User: I have an ATP synthase epsilon chain from the Microgenomates group and a nanobody designed against it.

Target: MQLKLDIITQEKHLLSDTVDQITAPAATGEVTILPNHIPLFTRLNDGIIRYRKGTTAIEYAVLGGFMDVAPGSHVTILADSAIRSADINLAKAEAAKAKAEAALQNKQSEVEFKLAEAALRKALLELKAARRHHGSNPLPSAA

Starting nanobody: DVQLVESGGGLVQPGGSLRLSCAASESIFSGYTMAWYRQGPGEQRELVAVIASRGYPFYADSVKGRFTISRDNAKNMVYLLMSNLRPEDTAVYYCNRLNSEPWGQGTQVTVSS

Here is the predicted structure of the unmutated complex.
Amino acid sequence: MQLKLDIITQEKHLLSDTVDQITAPAATGEVTILPNHIPLFTRLNDGIIRYRKGTTAIEYAVLGGFMDVAPGSHVTILADSAIRSADINLAKAEAAKAKAEAALQNKQSEVEFKLAEAALRKALLELKAARRHHGSNPLPSAA
Amino acid sequence: DVQLVESGGGLVQPGGSLRLSCAASESIFSGYTMAWYRQGPGEQRELVAVIASRGYPFYADSVKGRFTISRDNAKNMVYLLMSNLRPEDTAVYYCNRLNSEPWGQGTQVTVSS
């Protein structure tokens, strides 16, 4: 059996898909959701959501997230920011890290400081997700 | 039968307010994340706001700060308070369980001077 997975950010309904299982970094620890899981609503740690569709595993970097597991095998991820690991531009994430680090070194208001901290956390997570995706074991060479 | 009923739409001048309501059957509503969508003339249906089963809200950027989604779990109701309405908010508004069957009839909102 399968799950319906929806990932929603403040900008859009990012993903709607049918998947076999979802693994998420819940506040109480990593959880795996299978079909017919009991209802659950939990905050997610900033981190990587993984889901499996057949032999394919797909990863999203998620910040500011909640997971809402409903009856009927429907899972919703609500997030301030989410991006598929394969879609992360590594150079842009490195630049965002550097910009945020520079902003934290400047004298600034509490609001500006909190914005820079959030940008840094986002950049660091995206770099982790991108490097994990590219650092996956390569397929064995037949030649 | 009827499992989702939207209401509260109407004609309003720019800058005005409306409160939309959605009555849902328990089987659609209970424990589920719910959403409001809208569809303008000749346009695709787009997400407006989302509310988790425990009441945590999310908003599309185009409506953030102007619209407020809420829910009443005891009554299986979802609401959308729309303020500072603009002509581009003109659409049929739908309450739904995240782009899934069944859909209601929707309620028309028209913002025009």

How does it sit?

Advisor: Mostly against the target's strands. Numbering sequentially, binder Thr33 and Ser53 hydrogen-bond to target Asp68, while binder Phe58 and Leu98 meet the surface around target Leu78 and Ile8, respectively. Every structure and binding outcome here is computed, and none is measured.

User: Which way does affinity move with G31S?

Advisor: Downward, in the prediction. Gly31 grazes target Asp68, Ala70 and Pro71; serine trades Asp68 for His74, and binder Asn99 gains contact with target His13. These small shifts don't explain the decline.

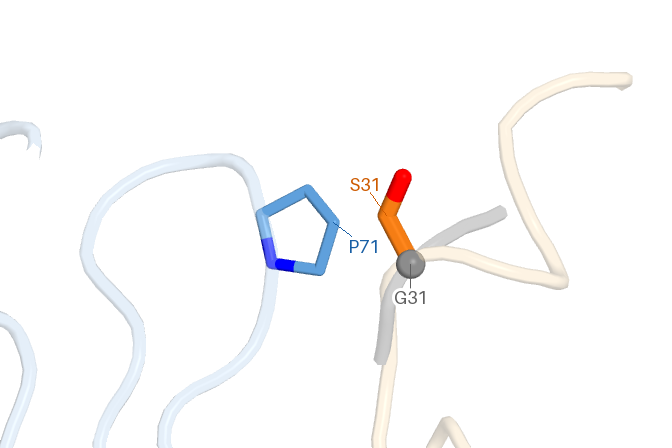
G31S near target Pro71, with old side chains gray, new ones orange and target residues blue. Throughout, dashed lines are the polar contacts of just the one model drawn; only those that persist from model to model count as bonds in the text.

User: Could S30G with Y59L cost some grip?

Advisor: Yes, the predicted grip loosens greatly, and no reliable pose emerges. Ser30 and Tyr59 only brush target Pro71 and Gln10, respectively, so their contacts leave this unexplained.

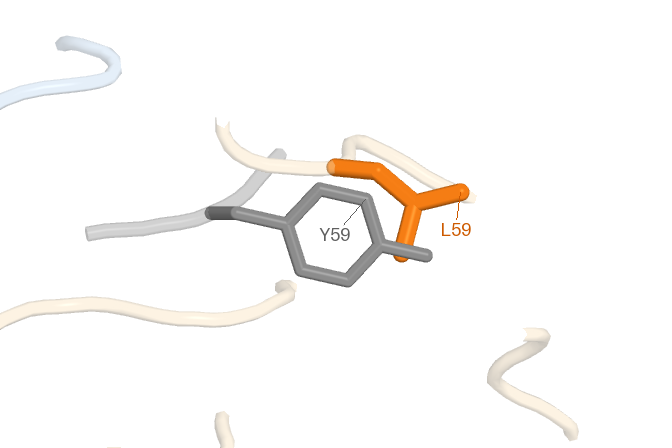
Y59L, with no target residue close enough to draw.

User: Is Y32G with L98D likely to hurt?

Advisor: Yes, badly, with no dependable pose predicted. Tyr32 lies against target Ala70, Pro71 and His74, and Leu98 against target Asp6, Ile8, His74 and Thr76. Glycine removes the ring and aspartate brings like charge toward Asp6; either could be responsible.

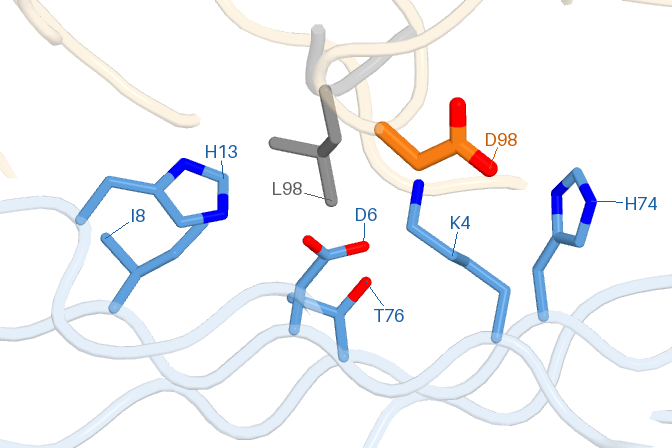
L98D among target Lys4, Asp6, Ile8 and His74.

User: Would A52Y with S100Q strengthen the grip?

Advisor: No, modelled binding is far weaker and the pose uncertain. Ala52 rests on target Phe41, where tyrosine may not fit. Ser100 only skims target Lys4, but its edit could contribute.

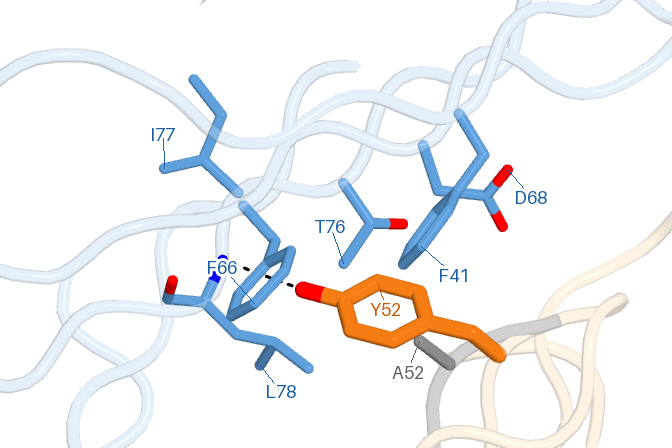
A52Y near target Phe41, Phe66 and Asp68.

User: Would the Y32Q, L98Y mutant hurt the grip?

Advisor: Yes, it is predicted to weaken sharply, with no clear placement. Glutamine gives up the ring whose hydroxyl may supply Tyr32's hydrogen bond to the target Pro71 backbone, while tyrosine could crowd Leu98's spot by target Ile8.

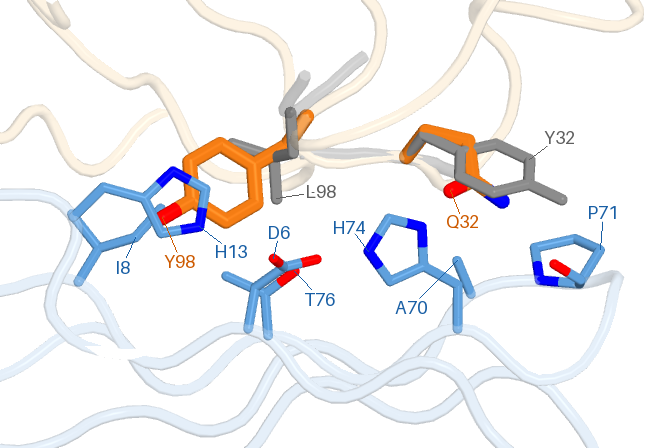
L98Y and Y32Q overlaid on the parent's pose, near target Ile8, Pro71 and His74.

User: Is S53L worth synthesizing for tighter binding?

Advisor: No, it is expected to bind far worse, without a trustworthy pose. Ser53 hydrogen-bonds to target Asp68 through both backbone and side chain. Leucine has no hydroxyl and probably crowds that carboxylate.

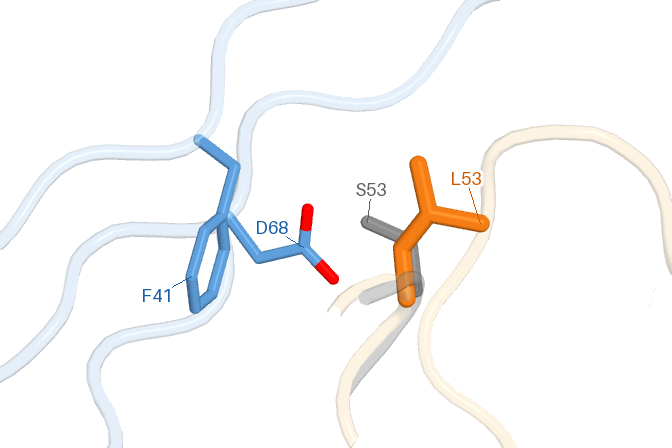
S53L overlaid on the parent's pose, beside target Phe41 and Asp68.

User: Where does affinity go with G31S plus S53Y?

Advisor: Steeply downward in the model, and the pose is unresolved. G31S alone costs less, implicating Tyr53, whose hydroxyl probably sits too far out to replace serine's at target Asp68.

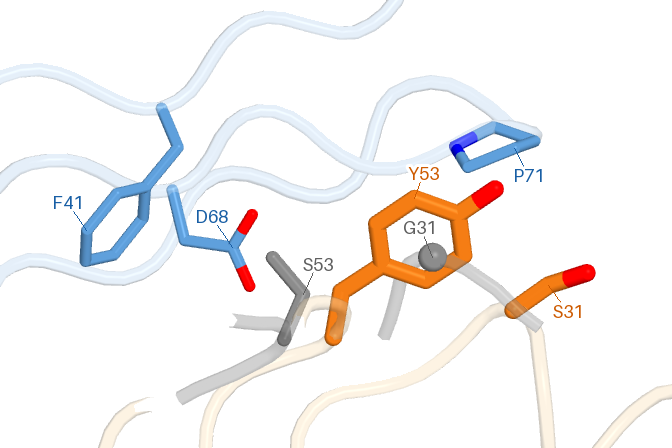
S53Y and G31S near target Phe41, Asp68 and Pro71.

User: Could L98H with N99K loosen the grip?

Advisor: No, the predicted grip stays about the same. His98 touches target Lys4, Asp6 and His74 but loses leucine's Ile8 and Thr76 contacts and backbone bond to Lys4. Lys99 leans on target His13 and Ser16, and binder Tyr32 gains a bond to the target Gly72 backbone, perhaps compensating. The parent stays.

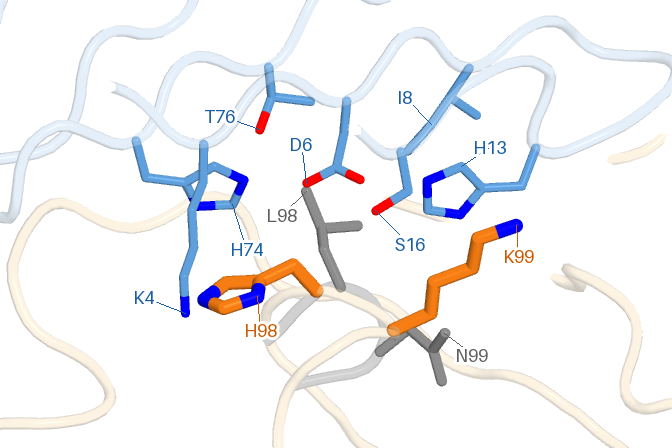
L98H and N99K near target Lys4, Asp6, His13 and Ser16.

User: Is Y56R likely to harm the interaction?

Advisor: Yes, predicted binding falls and the pose becomes doubtful. Tyr56 sits against target Phe66, and a flexible, charged arginine probably replaces that ring contact poorly.

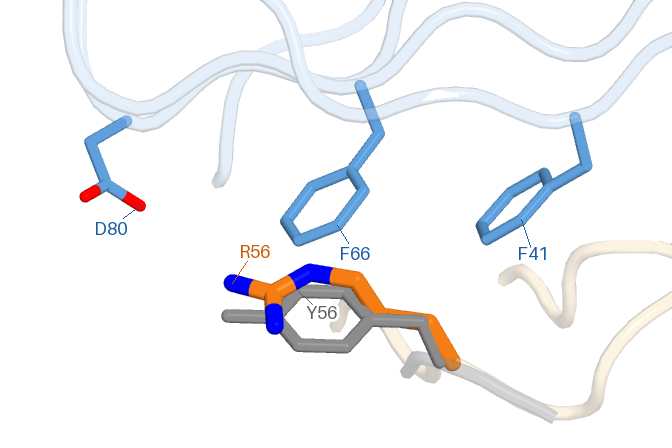
Y56R near target Phe41, Phe66 and Asp80.

User: Would T33H with V50I tighten binding?

Advisor: No, computed binding is much weaker, with no credible pose. Thr33 bonds to target Asp68 and touches Thr76, while Val50 meets target Ile8. Both replacements are larger, so either may overfill the space.

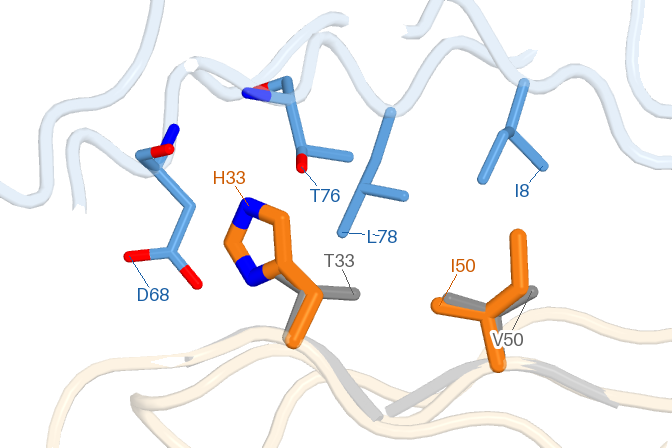
T33H and V50I overlaid on the parent's pose, near target Ile8, Asp68 and Thr76.

User: Would the F58M mutant weaken the grip?

Advisor: No, it is predicted to improve it greatly. Methionine keeps phenylalanine's contacts with target Thr9, Gln10, Leu78 and Ala79 and also reaches Ile8. Its flexible, nonpolar chain probably follows this surface better than a rigid ring. This mutant becomes the parent.

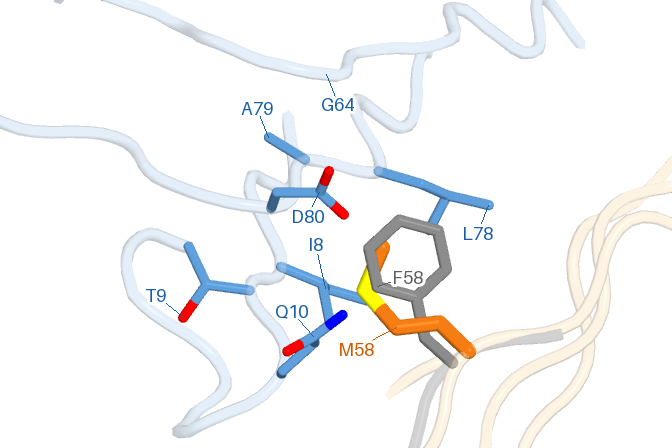
F58M among target Ile8, Thr9, Gln10, Leu78 and Ala79.

User: Is N99S worth making for a tighter hold?

Advisor: Probably not; predicted binding looks unchanged. Asparagine and serine both just graze target His13, so little is at stake. The parent keeps Asn99.

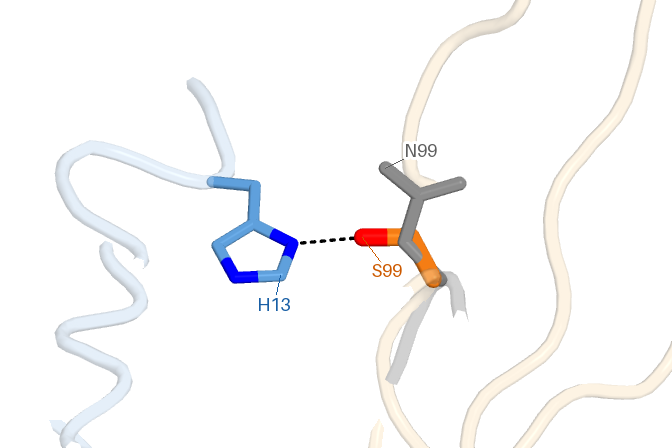
N99S beside target His13.

User: Which way do Y32R and R54Y together move affinity?

Advisor: Far downward, by prediction, leaving no convincing pose. Arginine replaces the ring at target Ala70, Pro71 and His74, and tyrosine changes the contact with target Phe41. Every mutant lacking Tyr32 fares badly, though each carries another edit.

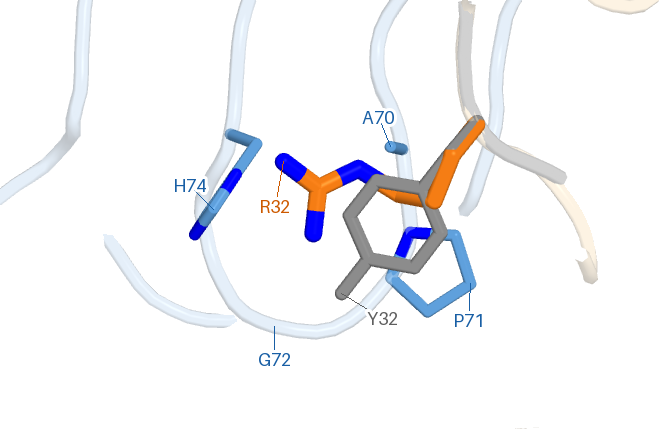
Y32R overlaid on the parent's pose, near target Ala70, Pro71, Gly72 and His74.

User: Could R54S with L98G cost some grip?

Advisor: Yes, the modelled grip loosens. Ser54 still touches target Phe41. Gly98 gains a backbone bond to target Lys4 but loses Asp6, Ile8 and Thr76, and binder Tyr32 loses its bond to target Pro71. New contacts from binder Leu47 and Asn99 apparently cannot compensate.

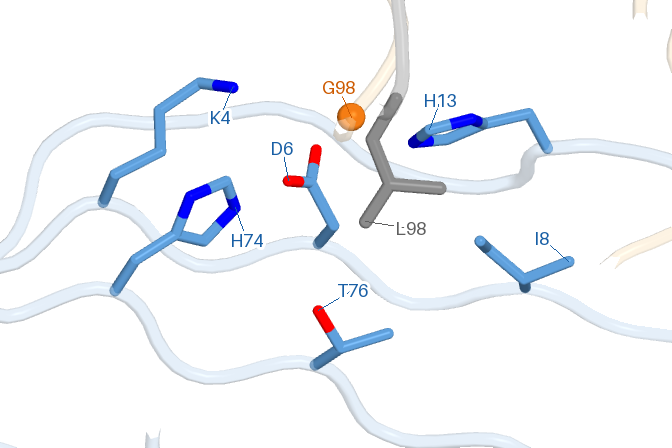
L98G near target Lys4, Asp6, Ile8 and Thr76.

User: Is R54K with L98P likely to hurt?

Advisor: No, the pair is predicted to help. Lys54 keeps arginine's contact with target Phe41, although binder Tyr56 loses its own. Pro98 retains target Asp6 and Ile8 and trades Thr76 for His74, while binder Asn99 gains a backbone bond to target Lys4 and contact with Ser16. Proline may steady the loop, but neither edit is isolated. Both join Met58 in the parent.

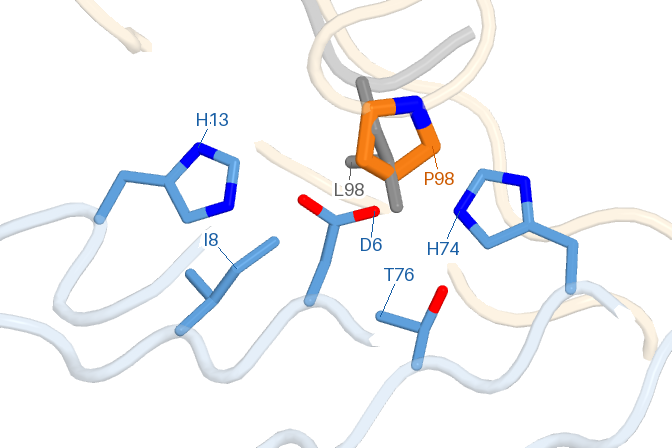
L98P near target Asp6, Ile8 and His74.

User: Would Y56S strengthen the hold?

Advisor: No, predicted binding weakens. Tyr56 covers target Phe66 and Leu78, which serine hardly reaches. As with arginine, the missing ring is the likely cause.

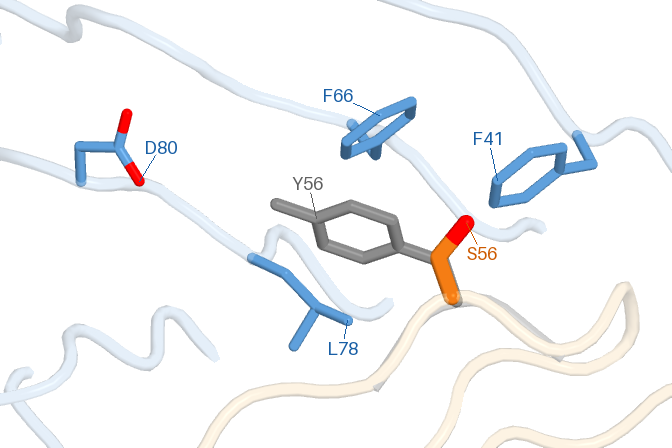
Y56S near target Phe41, Phe66 and Leu78.

User: Would the P98L, N99P mutant hurt the grip?

Advisor: Yes, it is expected to weaken. Leu98 keeps only target Ile8, losing Asp6 and His74. Pro99 touches target Lys4 but drops asparagine's hydrogen bonds to Lys4 and Asp6 and its His13 and Ser16 contacts. Those losses probably outweigh binder Asp61's new contact with target Gln10.

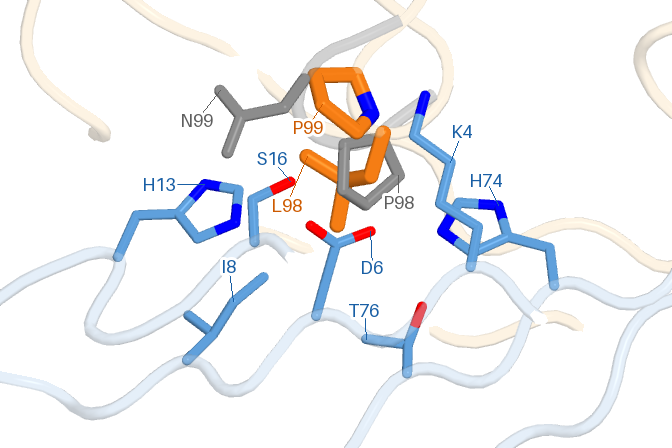
P98L and N99P near target Lys4, Asp6, Ile8 and His13.

User: Which design comes out best, and what does this target want?

Advisor: The one carrying R54K, F58M and L98P, with a confidently modelled interface and far better predicted binding than the start.

Best design: DVQLVESGGGLVQPGGSLRLSCAASESIFSGYTMAWYRQGPGEQRELVAVIASKGYPMYADSVKGRFTISRDNAKNMVYLLMSNLRPEDTAVYYCNRPNSEPWGQGTQVTVSS

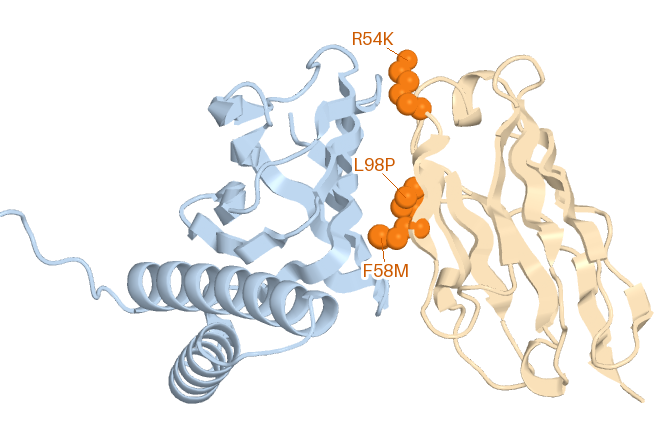
The final complex, target pale blue and binder pale orange, with side chains that differ from the start as orange spheres.

The predictions favor flexible, nonpolar Met58 across target Ile8, Leu78 and Ala79, aromatic Tyr56 on target Phe66, and small, polar Ser53 at target Asp68. On evidence from paired edits, they also favor keeping binder Tyr32 by target Pro71 and Thr33, Val50 and Ala52 compact. Lys54 at target Phe41 and Pro98 at target Ile8 do well together, with Asn99 bonding to target Lys4 and Asp6.

They disfavor bulk at binder position 53, serine at 31 and losing the ring at 56. Glycine, aspartate or tyrosine at 98 and proline at 99 also look unfavorable, though each appears only alongside another edit.